Scientist: The target is a flavin reductase-like domain-containing protein from Frigoribacterium, and the binder is a nanobody. Numbering runs sequentially along each chain, without an antibody scheme.

Target sequence: MTLTTTLAPVDRSAFAVFPSGVAALAATGPAGPDGMVVSSFTVGASFDPPMVTFSARDDSATWARLREAPTLGVSVLAADQGELCLRLSSRTRAARFADVAYTTTPDGAVLLTGTPLRLECVVHREVPAGDHLVVILQVLGAEVDGSASPLVYHDTAFHSLQPIA

Starting nanobody: EVKLVESGGGLVQPGGSLRLSCAASGFIFGGYWDGWYRQTPGKQRDLVADIAPLNFIEYGDSVKGRFTISRDNTKNTVYLQMNSLKPEDTAVYYCAADNIIDPDRIYWGQGTQVTVSS

Folding the sequences together gives this model.
Amino acid sequence: MTLTTTLAPVDRSAFAVFPSGVAALAATGPAGPDGMVVSSFTVGASFDPPMVTFSARDDSATWARLREAPTLGVSVLAADQGELCLRLSSRTRAARFADVAYTTTPDGAVLLTGTPLRLECVVHREVPAGDHLVVILQVLGAEVDGSASPLVYHDTAFHSLQPIA
Amino acid sequence: EVKLVESGGGLVQPGGSLRLSCAASGFIFGGYWDGWYRQTPGKQRDLVADIAPLNFIEYGDSVKGRFTISRDNTKNTVYLQMNSLKPEDTAVYYCAADNIIDPDRIYWGQGTQVTVSS
Repeated sequence: MTLTTTLAPVDRSAFAVFPSGVAALAATGPAGPDGMVVSSFTVGASFDPPMVTFSARDDSATWARLREAPTLGVSVLAADQGELCLRLSSRTRAARFADVAYTTTPDGAVLLTGTPLRLECVVHREVPAGDHLVVILQVLGAEVDGSASPLVYHDTAFHSLQPIA
Repeated sequence: EVKLVESGGGLVQPGGSLRLSCAASGFIFGGYWDGWYRQTPGKQRDLVADIAPLNFIEYGDSVKGRFTISRDNTKNTVYLQMNSLKPEDTAVYYCAADNIIDPDRIYWGQGTQVTVSS
């Protein structure tokens, strides 16, 4: 007896069941800090040298500005930073950083405080993939805060982690 | 497929009120900024109001205190209550939605005309 199945056409909402972290990409721009949030951030594209990835729409105005920075900050958001995520997603660009705690590196990367992981990166490569660019970043430096638990995005809602006993 | 349908526009006298509605389908409200923009001929669309989960709300400066955005998740509908209307509020009002995370192309409704005149 052979068991087979035929899968339905893909609805974008099906991807909401995949749990992800949330990362902020940020750098100093001409008008101050600038940034965006993504759920496509992934570690492990390379370990020597260390490289990470994310995806952006090929017509993203924010990514077009951020890619011009000498270095780019990546901050993995903490479980208590759902409101920060919403603020950074604001349609009013100038408001994104109004009440946001961050530091900068000498080359202008913007790193959000209170986050479990902060990276300073440079763009290694951008690879077209349909209506997105897969962006590969080389990591120049990292800071880890083991006391901060990461934010999880799943089913369009924010969650925290619970260890399995 | 995301679809946004506006209603409630019309002609109103200065000082009057209107309530715009935007019925949404094709997504779950938890992942989007939902809001209203307006456009007069020859100008870009301006943010009027938008709302995200946790009642995170933004207003354009010219409408603060006069307009109120709200959301009814059981009806998948976003409302704009417009009070103390002025002739300068005359515009086409568009419902809009955009992803909170991984911003994408803004989804737009077809627009509804609001005219404030005597």

What is the site like?

Colleague: It includes a helix bearing target residues E83, L86 and R87, the polar stretch S89, S90 and R91, and a largely hydrophobic patch formed by V22, V37, V38, C85, Y153 and F158. All structures and binding effects here are computed predictions, with nothing measured.

Scientist: The starting nanobody is the current lead. What does G31N+Y107D do to it?

Colleague: Predicted binding is reduced. Binder G31 in CDR1 lies at the edge of target Y153 and T156, while binder Y107 in CDR3 just grazes target R12. The mutant cannot be placed reliably on the target, so its contacts are unknown, and this pair alone cannot tell us which mutation is responsible.

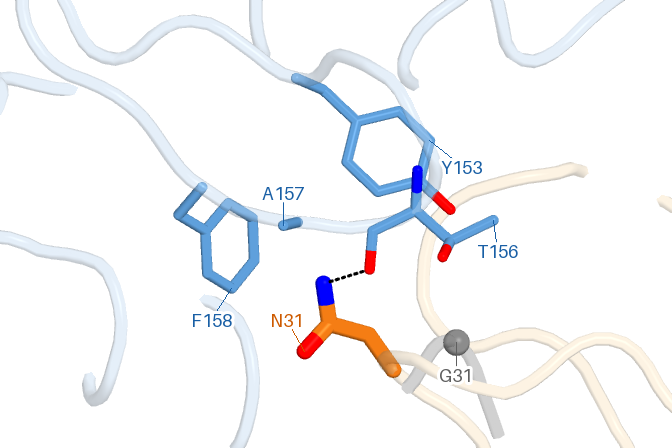
Binder mutation G31N, with the old residue in gray, the new one in orange, and target Y153, T156, A157 and F158 in blue. In every panel, a dashed line is a polar contact in that particular model; the text follows the consensus of the predictions, so the two can differ.

Scientist: How about F56K, in CDR2?

Colleague: That mutant is a far poorer predicted binder. Binder F56 rests against the target helix at E83, L86 and R87, and with lysine there is no dependable model of the complex. A broad aromatic ring probably covers the leucine and its neighbours' carbon chains better than a flexible, charged side chain can.

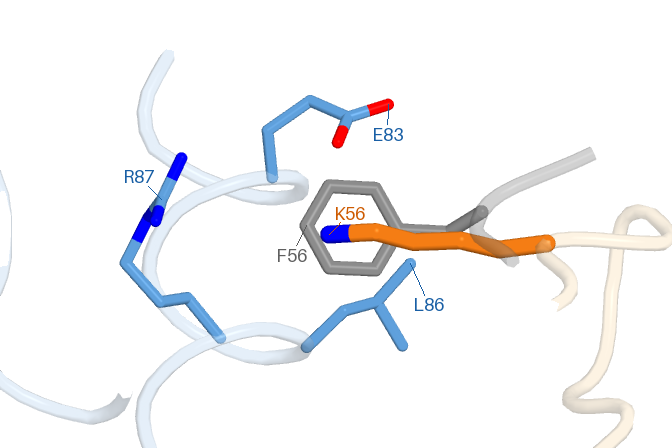
Binder mutation F56K beside target E83, L86 and R87.

Scientist: What happens with D102E, in CDR3?

Colleague: Predicted binding is about the same, so the current lead stays. Binder D102 contacts target V38 and hydrogen-bonds to the side chain and backbone of S39, whereas the longer glutamate only brushes target S55, R57 and H132. Elsewhere, binder D98 loses its salt bridge to target R91, binder Y37 meets that arginine, and the backbone of binder I100 hydrogen-bonds to target S89. These gains and losses may cancel.

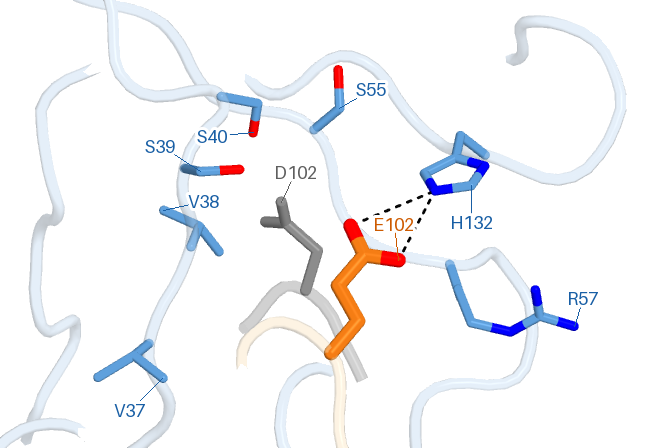
Binder mutation D102E among target V38, S39, S55, R57 and H132.

Scientist: And G31I, as a single mutation?

Colleague: It gives a poorer predicted binder. The glycine makes only faint contact with target Y153 and T156, and the isoleucine version has no trustworthy placement. Both mutants that replace this glycine fare worse, so space may be tight or the loop may need its flexibility, though only this one isolates the position.

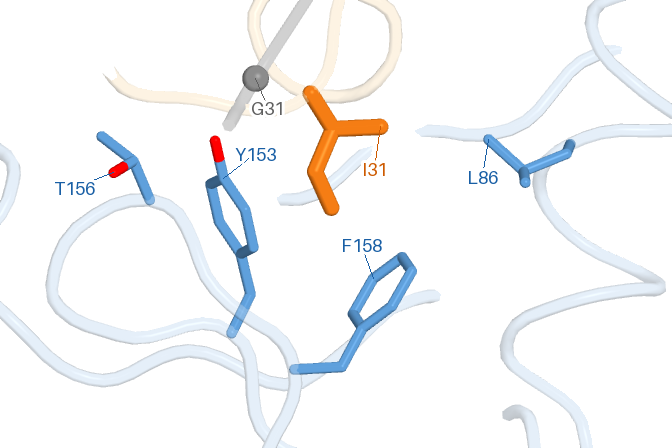
Binder mutation G31I with target L86, Y153, T156 and F158.

Scientist: What does P53E do in CDR2?

Colleague: It reduces predicted binding. Binder P53 sits just within reach of target L86, and where the glutamate mutant would sit is uncertain. One plausible cost is bringing a charge, which prefers water, next to a hydrophobic surface.

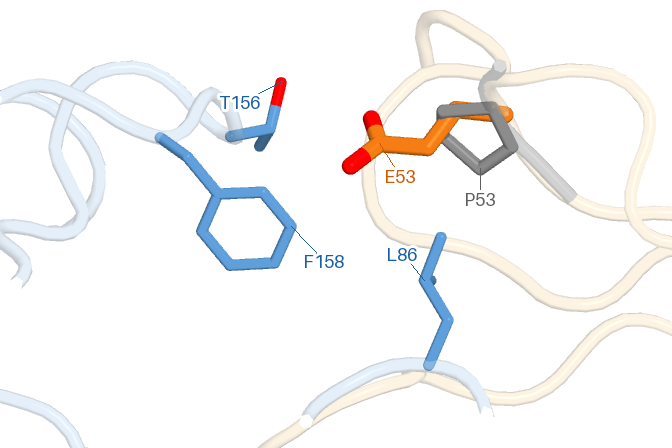
Binder mutation P53E near target L86, T156 and F158.

Scientist: How does N99E in CDR3 compare?

Colleague: Predicted binding is essentially unchanged, and the mutation is not kept. The binder's asparagine has marginal contact with target R12, while glutamate forms a salt bridge with it. Such a pair may gain little overall, because both charges give up favorable contact with water.

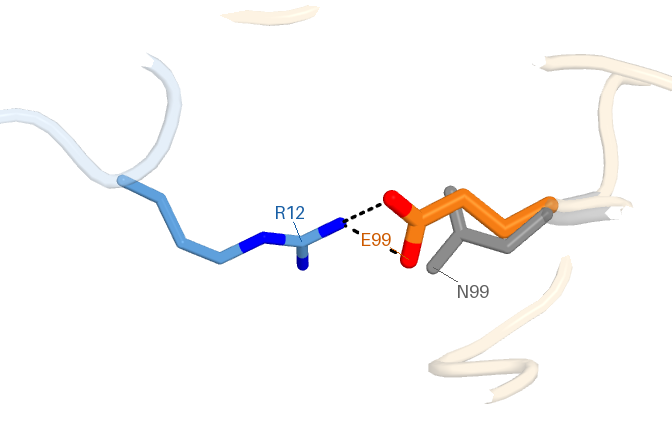
Binder mutation N99E and target R12.

Scientist: What about E58S, in CDR2?

Colleague: Predicted binding is greatly reduced. Binder E58 hydrogen-bonds to S90 in a target loop, and the serine mutant yields no convincing bound arrangement. Serine can also form hydrogen bonds, but it may be too short to reach, and it lacks the charge that makes glutamate a strong acceptor.

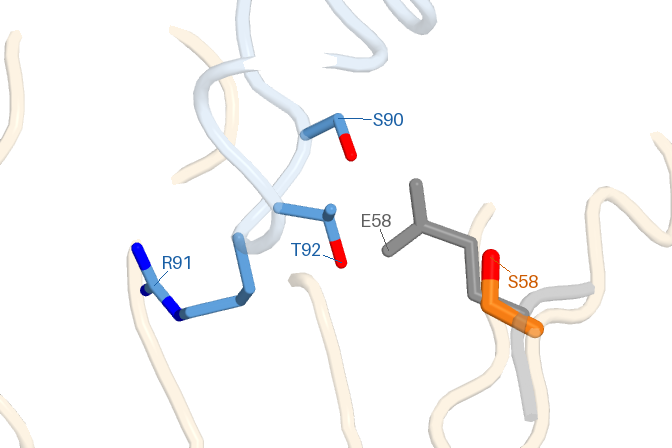
Binder mutation E58S alongside target S90, R91 and T92.

Scientist: And L54V, in the same loop?

Colleague: This is a poorer predicted binder. Binder L54 lies against target L86, but the mutant's position is too uncertain to read contacts from. Valine is also hydrophobic, so its shorter reach or its branching near the backbone may be the difficulty.

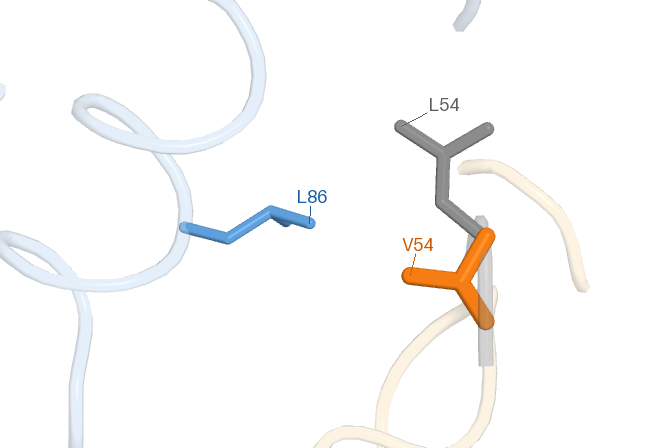
Binder mutation L54V next to target L86.

Scientist: What comes of I100R, in CDR3?

Colleague: Predicted binding holds roughly level, so the starting nanobody remains the current lead. Binder I100 contacts target L86. Arginine instead lies along target S89 and R91, hydrogen-bonding to the S89 backbone but bringing its positive charge close to that of R91. Binder Y37 and L47 also reach R91, binder W33 gains target L86 but loses its bond to the S89 side chain, and binder I101 loses target V38 and S39. It looks like an even trade.

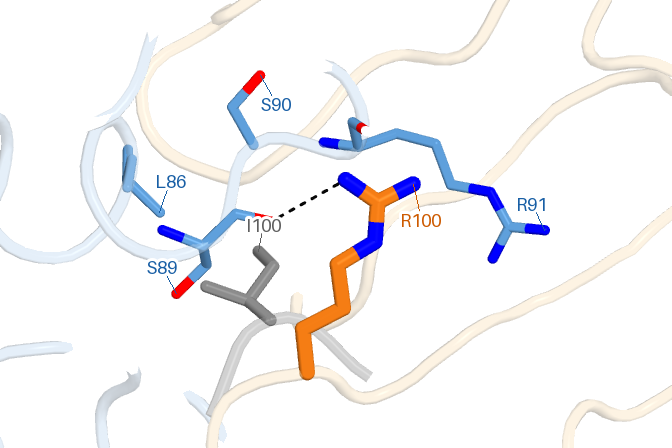
Binder mutation I100R with target L86, S89, S90 and R91.

Scientist: What does D98S do, also in CDR3?

Colleague: Predicted binding is improved, and this mutant becomes the current lead. The aspartate's salt bridge to target R91 gives way to simple contact from serine, while the backbone of binder A96 gains a hydrogen bond to R91. Binder I100 now meets target Y153, and binder D102 meets target R57, although binder F56 loses target E83 and binder I101 loses target V22 and V38. The smaller residue may let the arginine settle against the binder's backbone, which could be worth more than the charge pair.

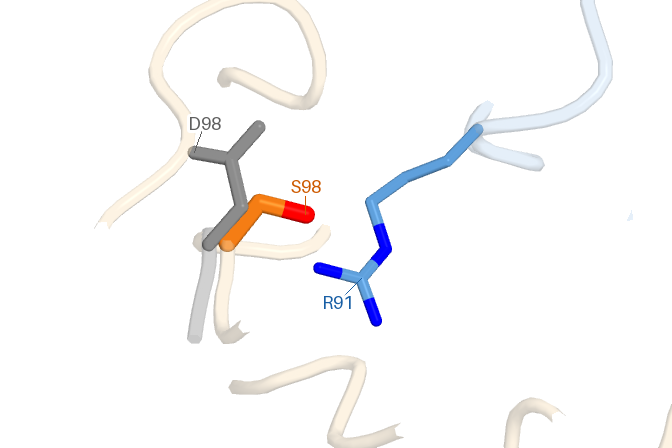
Binder mutation D98S and target R91.

Scientist: With D98S in place, what about its neighbour, A97L?

Colleague: There is little change in predicted binding, and alanine stays. Either residue only skims target R91, so the added bulk seems to find little use. Binder F56 regains target E83, while binder I100 loses target Y153.

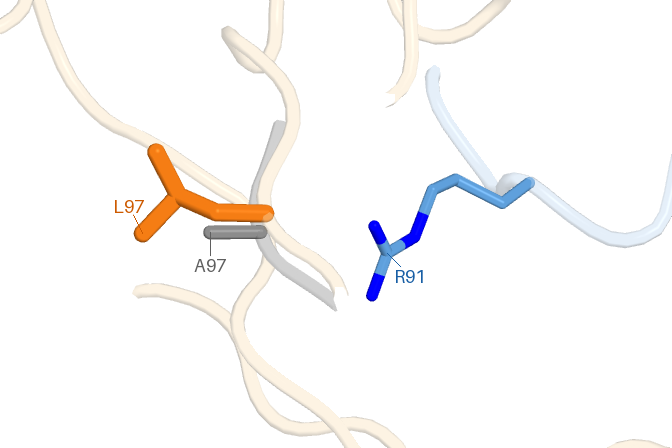
Binder mutation A97L near target R91.

Scientist: How does D104Y fare, further along CDR3?

Colleague: It makes a poorer predicted binder. Binder D104 pairs with target R12 in the starting model, but in the current lead it forms a salt bridge with target R96 and hydrogen-bonds to S60, T62 and the backbone of A61 and T62. Tyrosine exchanges all this for contact with target M36. A compact carboxylate probably suits that polar pocket better than a bulky ring. Binder R105 also approaches the similarly charged target R12, and the hydrogen bond to target R91 passes from binder A96 to S98.

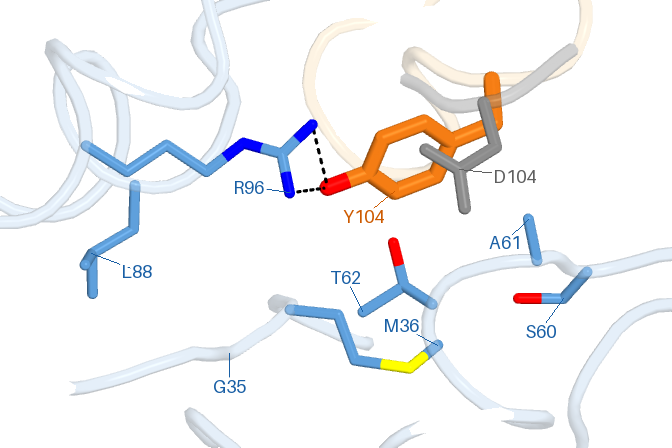
Binder mutation D104Y among target M36, S60, A61, T62 and R96.

Scientist: What about P53M+I101F, changing CDR2 and CDR3 together?

Colleague: That is a far better predicted binder, and both mutations join D98S in the current lead. Binder P53 rests on target L86, and methionine keeps that contact while extending to F158. Binder I101 touches target S39 and Y153, and phenylalanine adds V22, V37, V38 and C85. Elsewhere, binder L54 and F56 gain target G82 and E83 respectively, and binder S98 hydrogen-bonds to target R91. Binder I100 loses target Y153, and binder D104 loses its bond to target S60.

Fuller coverage of the hydrophobic patch is a likely explanation, and it fits the poorer result with glutamate at position 53. Neither mutation appears alone, however, so the credit belongs to the pair.

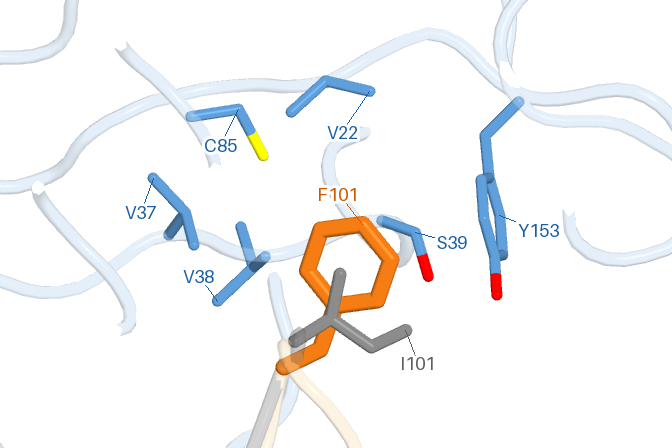
Binder mutation I101F with target V22, V37, V38, S39, C85 and Y153.

Scientist: What is the effect of D34M, in CDR1?

Colleague: It improves predicted binding and is carried into the current lead. Aspartate and methionine both have only glancing contact with target R91, so the local contacts do not explain the result. Further away, binder I28 gains target S13, binder M53 gains target A157 and binder I100 regains target Y153, while binder L54 loses target G82. The mutation may act indirectly, by adjusting how the loops sit.

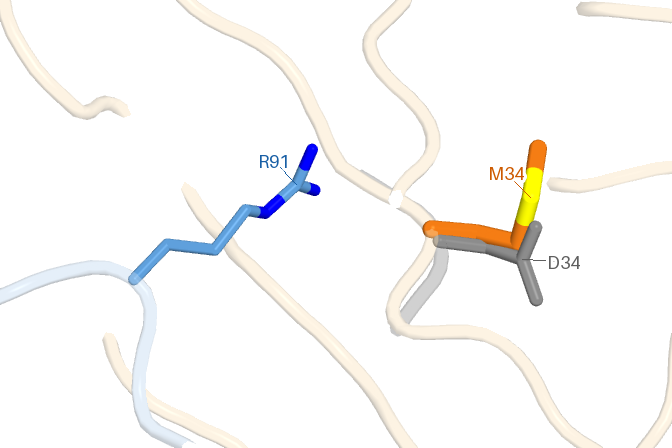
Binder mutation D34M and target R91.

Scientist: And G30N, in that same loop?

Colleague: Predicted binding hardly moves, so glycine is retained. Binder G30 lightly touches target T156, and asparagine hydrogen-bonds to the T156 backbone. That bond may simply replace one with water.

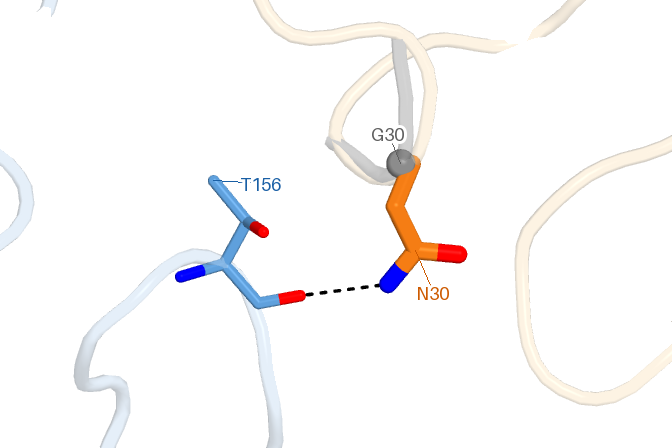
Binder mutation G30N beside target T156.

Scientist: What does G35K do, also in CDR1?

Colleague: Predicted binding is reduced. Neither glycine nor lysine has much contact with target R91, but nearby binder W33 loses its packing against target S89 and R91 and its hydrogen bond to the S89 backbone. Binder W33 and A52 pick up target L86, and binder L54 picks up target G82, apparently without making up the loss. The long lysine may displace the tryptophan.

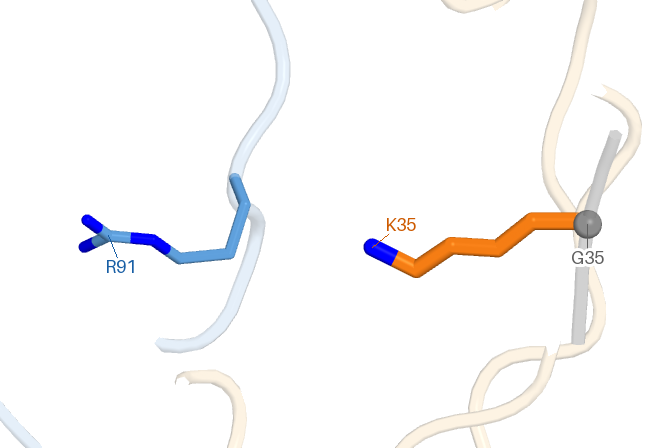
Binder mutation G35K near target R91.

Scientist: Which design ranks highest overall?

Colleague: The one carrying D34M+P53M+D98S+I101F. It is a far better predicted binder than the starting nanobody, and its interface is modelled with confidence.

Final sequence: EVKLVESGGGLVQPGGSLRLSCAASGFIFGGYWMGWYRQTPGKQRDLVADIAMLNFIEYGDSVKGRFTISRDNTKNTVYLQMNSLKPEDTAVYYCAASNIFDPDRIYWGQGTQVTVSS

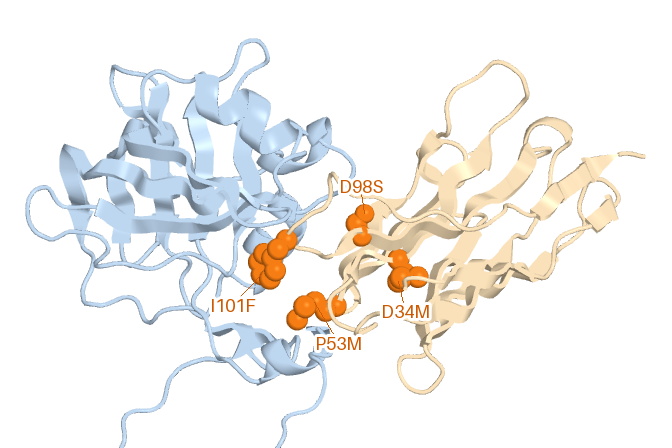
The whole final complex, with the target in pale blue, the binder in pale orange, and side chains that differ from the start as orange spheres.

Scientist: So what does this target want from a binder?

Colleague: The predictions favor substantial hydrophobic side chains over target L86 and the adjoining patch. Binder M53, L54, F56 and I100 gather around L86, although position 100 tolerates arginine, and binder F101 covers target V22, V37, V38, C85 and Y153. M53 and F101 are supported as a pair.

The polar regions appear to need a close fit. Binder W33 lies along target S89 to R91, binder E58 reaches target S90, and binder D104 engages target A61, T62 and R96. Beside target R91, which pairs with binder D50 in the final model, the predictions prefer serine at binder position 98 and methionine at 34 to aspartates.

They disfavor glutamate at binder position 53, lysine at 56, shorter side chains at 54 and 58, bulky replacements for G31 and G35, and tyrosine at 104. An extra salt bridge from position 99 or hydrogen bond from position 30 brings no clear predicted gain, so the favored approach is to cover the hydrophobic patch while preserving the polar contacts of binder W33, E58 and D104.